Researcher: How does an antibody grip a surface where lysines and an arginine, which favor water or polar partners, lie beside aromatic and aliphatic side chains, which favor burial? That is the problem at this site on the ribonuclease P protein component from Saganbacteria.

The target is: MKNKEFEEVYNQGQRFYSTFFTFVVLRSDCFAWGFVISKKHGSAVCRNKIKRRLRSIVDKIKGSLSNPFRVIVIPKPGINKFKFGELVEKFIEATRKAKLIS

The starting Fv is: VH: QVQLQESGGDLVKPGGSLRLSCAASGFDDDADDMNWVRQAPGKGLEWLSSIFIMFGFTNYADSVKGRFTISRDNAKNSLYLQMNSLRAEDTAVYYCARTDGSIGYGPVLVYWGQGTLVTVSS VL: QSALTQPPSASGSPGQSVTISCTGTSSIIGNYDYLSWYQQHPGKAPKLMIYEVSKRPSGVPDRFSGSKSGNTASLTVSGLQAEDEADYFCSSLGTNNRWVFGGGTKLTVL

Predicted structure:
């Protein structure tokens, strides 16, 4: 997601809150994903690891989405303690709350 | 200790300009929104503008768009509001306010300064 | 007129419960959980009391509670105390990530 697209989603998207994520969602004609990883998650190395794990989850669920959206994913501190399977479960809860899965 | 402190409120004539500052201390994260909110004497709260600290994304209320400009200096942990073409109805106490990204929701103003008074009068 | 409508005043006696309403639209209240409540004593900055409709930040007593039904959110103050006398504002996000405040309710403790 390019910086101008990122700003558009941030300013015009709807916010959906879950226990470990905030999703900012804007209806679109294509799928795009962006990530906001707070410094509260730790070092740049830790934040890059979180980003890679979340991108892996997004890649796994793309085929389950019925309508195209552009989404900013904002994880809350504490998600780096989860094993990948647990992180997937928390991410899916957030996608349901944000009505990304029909 | 987390703290927000506004400054720069003054008496100005209609059509004039004024720049408000907000000094932030005790914050070490940039995944927050900073905001300006005003309150006219004896009236309610009015949101004016926001900036997302990490990327500098700005937003404005229609009442001030084109006249007011929000900006930040991340190195100084400071927020600014440049106010141009001031009108009598801009007379208010101006607050800066900040979200808390660790809670993970943007529409919650967790931290507030004490406010600075702007008076626009002939 | 504000997009969030509050009664201008409310009152109760010490120890009673009082409820303050905040009415908006489905796009502001009904479909989303953005709603928060702020308390403001005279000459002071607002203080966050409730967020996400019903959650209390640390340090806010549990006698403050929030709920919503349809397009109306409610702040309930139980066990009313003299220090609860203040102005109360609801707030939510409107369209285009713009914040909206209600007009405020002055709560008087009799």
């Amino acid at each position: 997601m390019k910086n101008k697209e990122f700003e558009e989603v941030y300013n015009q998207g709807q916010r959906f809150y879950s226990t470990f994520f905030t999703f900012v969602v804007l209806r679109s004609d294509c799928f795009a994903w962006g990530f906001v990883i707070s410094k509260k998650h730790g070092s740049a190395v830790c934040r890059n690891k979180i980003k890679r794990r979340l991108r892996s989850i997004v890649d796994k669920i793309k085929g389950s989405l019925s309508n195209p959206f552009r989404v900013i994913v904002i994880p809350k501190p504490g998600i780096n303690k989860f094993k990948f399977g647990e992180l997937v479960e928390k991410f899916i809860e957030a996608t349901r709350k944000a009505k990304l899965i029909s | 200790q987390v703290q927000l402190q506004e400054s720069g409120g003054d008496l100005v004539k209609p059509g004039g300009s004024l720049r408000l500052s907000c000094a932030a201390s005790g914050f070490d994260d940039d995944a927050d929104d900073m905001n300006w909110v005003r309150q006219a004497p004896g009236k309610g709260l009015e949101w004016l503008s926001s900036i997302f600290i990490m990327f500098g994304f700005t937003n404005y209320a229609d009442s001030v768009k084109g006249r007011f400009t929000i900006s930040r200096d991340n190195a100084k942990n400071s927020l600014y509001l440049q106010m141009n073409s001031l009108r009598a109805e801009d007379t208010a106490v101006y607050y800066c306010a900040r979200t808390d990204g660790s809670i993970g929701y943007g529409p919650v103003l967790v931290y507030w300064g004490q406010g600075t008074l702007v008076t626009v009068s002939s | 007129q504000s997009a969030l409508t509050q009664p201008p005043s409310a009152s109760g006696s010490p120890g009673q419960s009082v409820t303050i309403s905040c009415t908006g639209t489905s796009s502001i209240i009904g479909n989303y959980d953005y709603l928060s409540w702020y308390q403001q004593h005279p000459g002071k900055a607002p203080k966050l009391m409730i967020y996400e409709v019903s959650k209390r930040p640390s340090g806010v007593p549990d006698r403050f509670s929030g709920s919503k039904s349809g397009n109306t959110a409610s702040l309930t103050v139980s066990g009313l105390q003299a220090e609860d006398e203040a102005d109360y504002f609801c707030s939510s996000l409107g369209t285009n990530n713009r914040w909206v405040f209600g007009g405020g309710t002055k709560l008087t403790v009799l």

Modeller: Every structure and binding verdict here comes from computation, with no measurement behind it. Numbering runs sequentially along each chain. Binder residues carry VH or VL, and all others belong to the target.

Researcher: What happens with VH F52->V + VH T58->Q, both in CDR-H2?

Modeller: The variant ranks far worse than the start. VH F52 rests against Y10 and V36, and the VH T58 backbone hydrogen-bonds to N11. Valine may be too small to replace the ring, but the variant cannot be placed reliably, so its contacts are unknown.

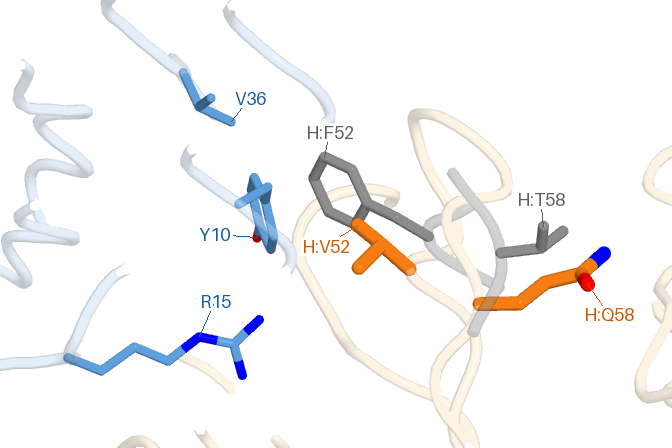
VH F52->V + VH T58->Q, with old side chains gray, new ones orange, and target Y10, R15 and V36 blue. The close-ups each come from a single predicted structure, whose polar contacts are dashed; only those that persist from model to model count as bonds in the text.

Researcher: And VH F57->L + VH S102->P, in CDR-H2 and CDR-H3?

Modeller: This also ranks far worse, with no dependable pose. VH F57 covers F6, E7 and Y10 on a target helix, while VH S102 grazes K40 and P77. Losing aromatic surface or constraining the loop with proline could be responsible.

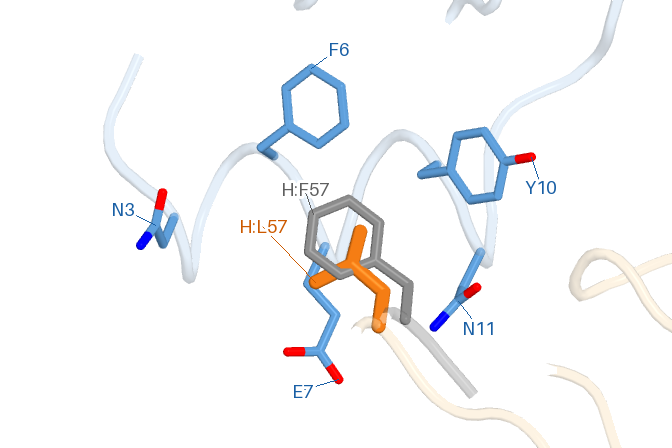
VH F57->L beside target N3, F6, E7, Y10 and N11.

Researcher: What about VH D33->S + VH Y105->T, in CDR-H1 and CDR-H3?

Modeller: The pair is predicted to be harmful. VH D33 lies against Y10 and hydrogen-bonds to it, and VH Y105 brushes Y17 and T22; neither replacement holds a steady contact. The pose shifts and VH F57 leaves F6, so the aspartate may help position the antibody.

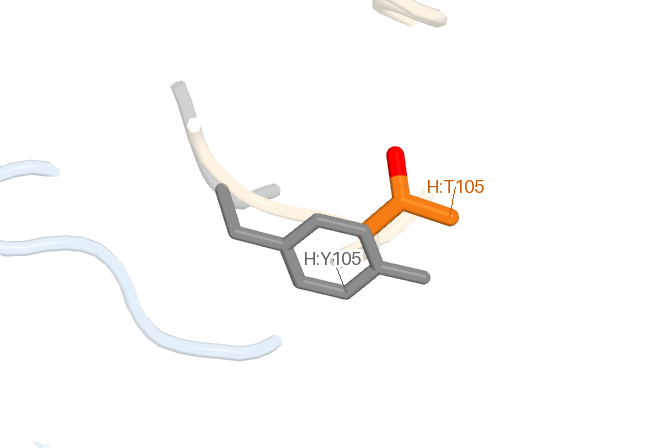
VH Y105->T, with the old binder overlaid on the new pose and no target residue near enough to draw.

Researcher: How does VH D29->N + VL T95->N fare, in CDR-H1 and CDR-L3?

Modeller: It ranks better and becomes the incumbent. VH N29 retains the S38 hydrogen bond and K40 packing but drops the bond to the K39 backbone. Nearby, VH D28 gains packing against K40 and VH D30 bonds to S38. VL position 95 has no steady contact either way, so a better-seated CDR-H1 is plausible, though neither substitution is isolated.

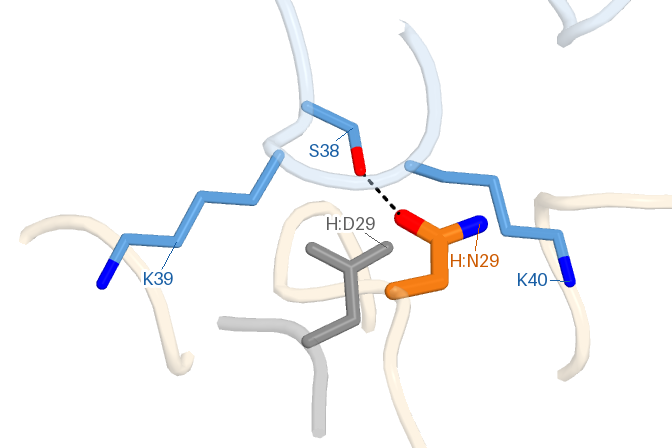
VH D29->N with target S38, K39 and K40.

Researcher: And VH F52->G + VH S102->G?

Modeller: That ranks far worse than the incumbent and yields no trustworthy pose. The ring against Y10 and V36 is gone, along with a serine that only skims K40. The glycines may leave a cavity and loosen both loops.

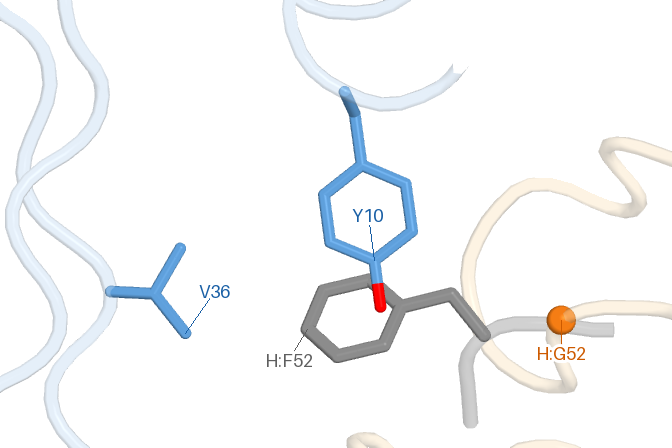
VH F52->G with target Y10 and V36.

Researcher: What do VH D28->E + VH D30->W do in CDR-H1?

Modeller: Together they are predicted to be very harmful. VH E28 still lies against K40 but lacks the aspartate's salt bridge. VH W30 trades hydrogen bonds with S38 and the K39 backbone for packing along I74 to P77, and VH N29 loses S38 too. Added bulk apparently cannot replace that polar network.

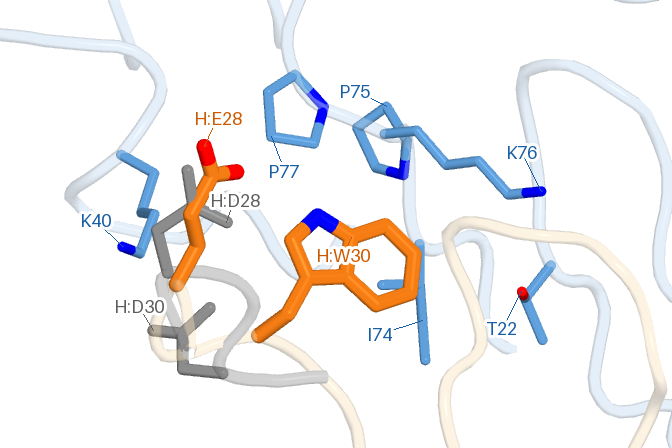
VH D28->E + VH D30->W near target K40 and I74 to P77, with the old binder overlaid on the new pose.

Researcher: How about VH F52->I + VH G104->A, the latter in CDR-H3?

Modeller: It ranks far worse, and no reliable complex emerges. Isoleucine is hydrophobic but offers no flat face to Y10 and V36, which may matter. VH G104 only grazes K76, though alanine could restrict the loop's backbone.

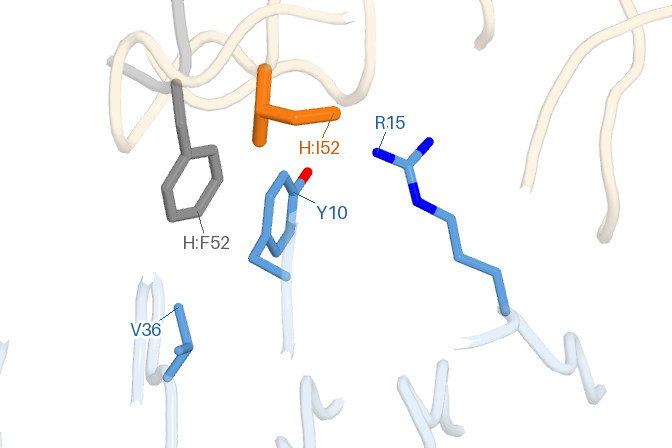
VH F52->I with target Y10, R15 and V36.

Researcher: And VH D33->Y + VH F57->E?

Modeller: These are predicted to be very harmful, leaving the pose uncertain. Tyrosine may crowd Y10 where the aspartate hydrogen-bonds. Glutamate replaces a ring lying over F6, E7 and Y10 with a charge that E7 could repel.

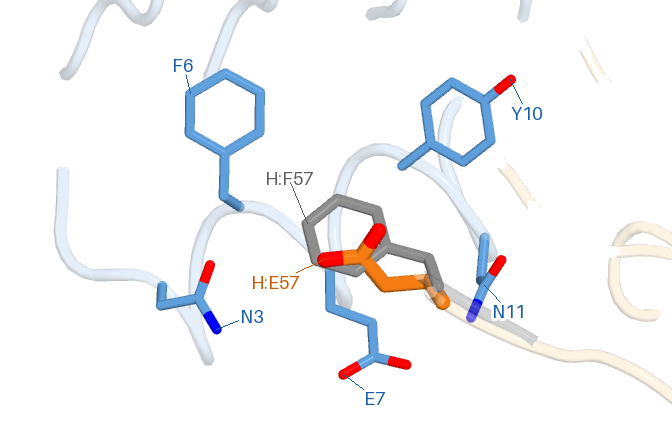
VH F57->E overlaid on the earlier pose, near target F6, E7 and Y10.

Researcher: What comes of VH F55->L + VH S102->L, in CDR-H2 and CDR-H3?

Modeller: The variant ranks better and takes over as incumbent. VH L102 packs against K40 and P77, where serine scarcely reaches K40. VH L55 gives up the ring's contact with F6 and merely brushes V36, while VH D33 gains a salt bridge to R15. The added CDR-H3 packing may outweigh the loss, since lysine's stem and proline both offer nonpolar surface.

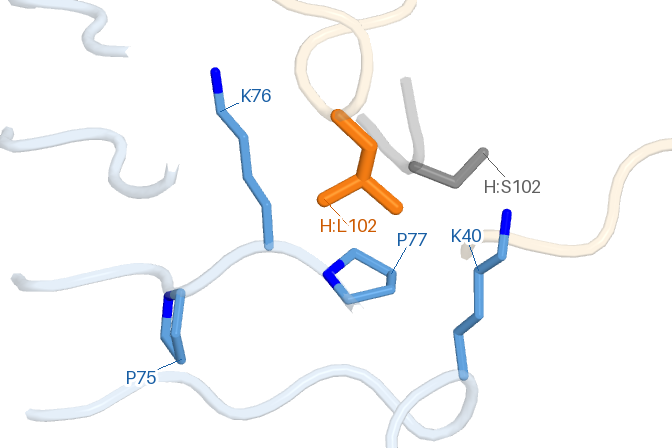
VH S102->L with target K40, P75, K76 and P77.

Researcher: And VH D28->A + VL S27->E, the latter in CDR-L1?

Modeller: It ranks worse. Alanine forfeits the K40 salt bridge and most of that packing, while VL E27 loses the serine's faint contact with Q14. The bridge from VH D33 to R15 also disappears, so weaker charge pairing is a likely cause.

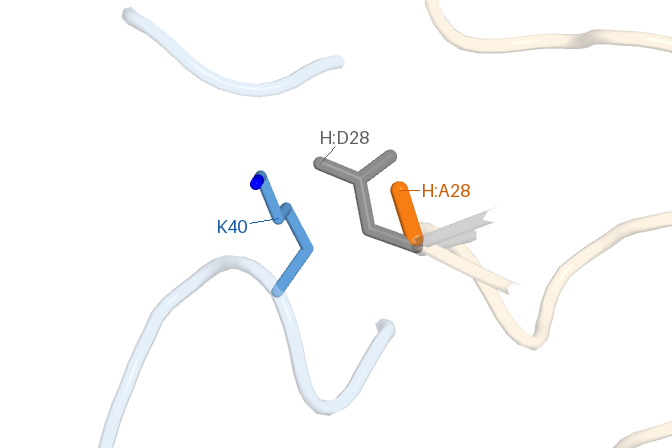
VH D28->A beside target K40.

Researcher: What about VH T58->A + VL N96->T, in CDR-H2 and CDR-L3?

Modeller: The combination is predicted to be harmful. Direct contacts do not explain it: VH A58 keeps the backbone bond to N11, and VL T96 still skims N11 and Q12. Elsewhere, VH M54 loses I37, and VL N97 loses its bond to the G13 backbone and its R15 packing.

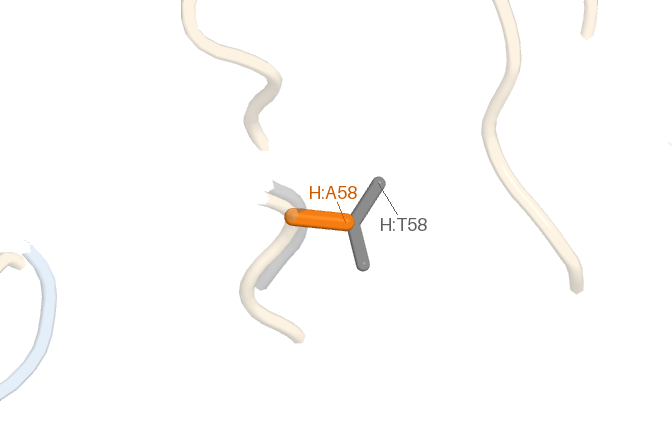
VH T58->A, with no target residue within drawing range.

Researcher: How does VL L93->D + VL N96->T do, both in CDR-L3?

Modeller: It ranks better, giving a new incumbent. VL D93 abandons the leucine's packing against R15, and VL T96 just brushes N11. The pose shifts, bringing VH A31 onto S38, VH L55 onto F6 and VH L102 from P77 onto Y10, although VH D33 loses its salt bridge. The benefit seems to come indirectly, through this repositioning.

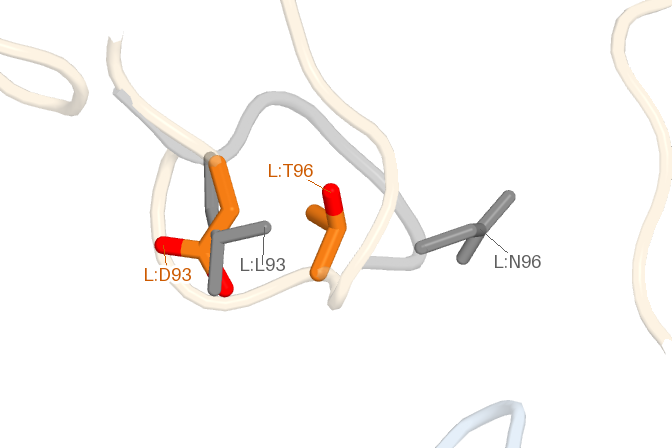
VL L93->D + VL N96->T, with the old binder overlaid on the new pose and no target residue near enough to draw.

Researcher: And VH A31->L + VH T58->A, in CDR-H1 and CDR-H2?

Modeller: This ranks far worse. VH L31 reaches I74 as well as S38, but the pose moves, costing VH N29 its S38 bond and VH D30 its K39 packing. VH A58 keeps the backbone bond to N11 and loses the one to E7. Leucine may push CDR-H1 out of place.

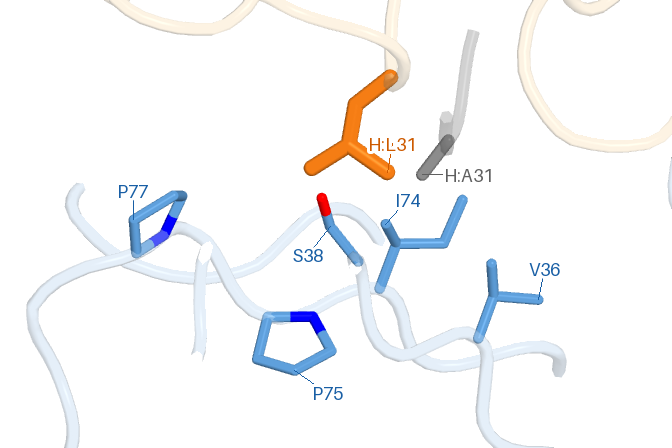
VH A31->L with target V36, S38, I74, P75 and P77.

Researcher: What of VH F52->Y + VH L102->I?

Modeller: The pair is predicted to be very harmful. VH Y52 preserves the contacts with Y10 and V36. VH I102, however, lies against K40 and P77, whereas leucine touches Y10 and I74 and bonds through its backbone to T22. Branching near the backbone may redirect CDR-H3, though the tyrosine hydroxyl could also contribute.

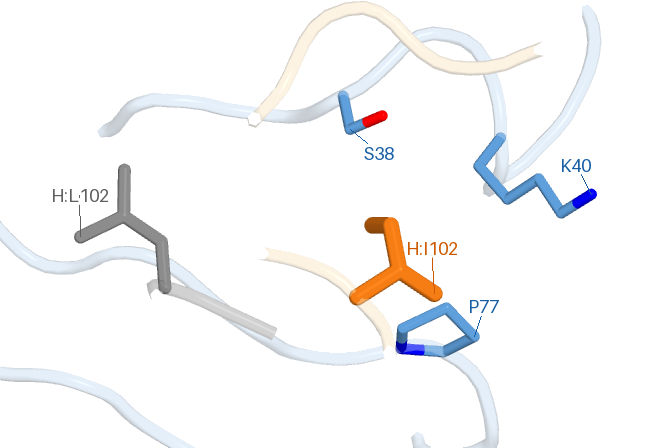
VH L102->I near target S38, K40 and P77, with the old binder overlaid on the new pose.

Researcher: And VH A31->Y + VH F57->Y?

Modeller: It ranks far worse. VH Y57 still covers F6, E7 and Y10. VH Y31 extends beyond S38 to I74, K76 and P77, and hydrogen-bonds to H41 and the P75 backbone. Yet the pose shifts, breaking the bonds from VH N29 to S38 and VH D30 to K39. Again, bulk here seems to gain contacts at its neighbors' expense.

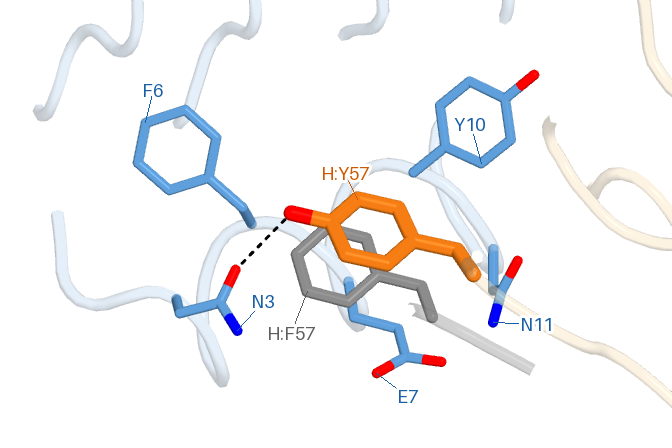
VH F57->Y beside target N3, F6, E7, Y10 and N11.

Researcher: How about VH M54->L + VL G94->L, in CDR-H2 and CDR-L3?

Modeller: The variant ranks far worse. VH M54 packs against V36, whereas leucine only skims V36 to S38. VL position 94 has no steady contact in either form, but VL N95 loses its R15 packing and VL N97 its R15 hydrogen bond. Methionine's reach and glycine's flexibility may both matter.

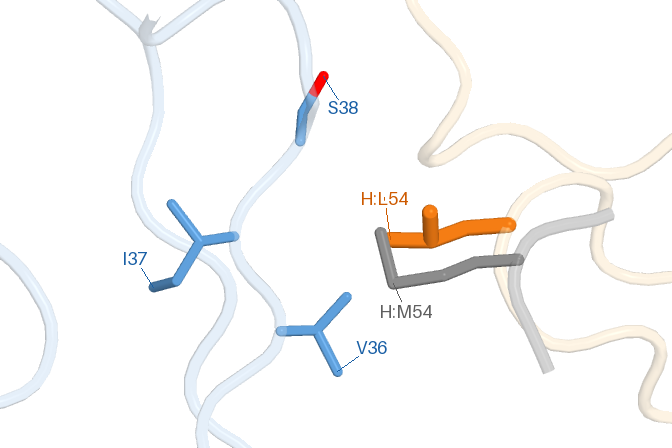
VH M54->L with target V36, I37 and S38.

Researcher: Which design comes out best?

Modeller: The incumbent, carrying VH D29->N + VH F55->L + VH S102->L + VL L93->D + VL T95->N + VL N96->T. It ranks far better than the start, with a confidently predicted interface.

Its sequence is: VH: QVQLQESGGDLVKPGGSLRLSCAASGFDNDADDMNWVRQAPGKGLEWLSSIFIMLGFTNYADSVKGRFTISRDNAKNSLYLQMNSLRAEDTAVYYCARTDGLIGYGPVLVYWGQGTLVTVSS VL: QSALTQPPSASGSPGQSVTISCTGTSSIIGNYDYLSWYQQHPGKAPKLMIYEVSKRPSGVPDRFSGSKSGNTASLTVSGLQAEDEADYFCSSDGNTNRWVFGGGTKLTVL

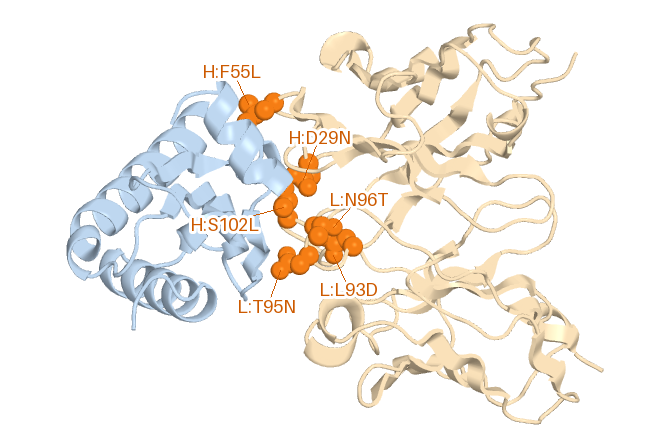
The whole final complex, with the target pale blue, the binder pale orange and the side chains changed from the start as orange spheres.

Researcher: So what does this target want from a binder?

Modeller: The predictions favor a hydrophobic center with polar edges, although paired substitutions leave each position's role an inference. In the center, they favor phenylalanines at VH 52 and VH 57 around Y10, methionine at VH 54 against V36, and leucine at VH 102 against Y10 and I74. Leucine suffices at VH 55 beside F6, and VH D33 gives Y10 a hydrogen-bond partner.

At the edges, they favor aspartate at VH 28 for K40, short polar side chains at VH 29 and VH 30 for S38, and a small residue at VH 31. VL N95 and VL N97 hydrogen-bond with R15, while VH P107 and VL Y34 cover Y17.

They argue against removing the central rings, putting bulk at VH 30 or VH 31, and assuming that similar side chains are interchangeable. Extra contacts appear to be a poor trade when they disturb the hydrogen bonds to the target's S38 to K40 loop.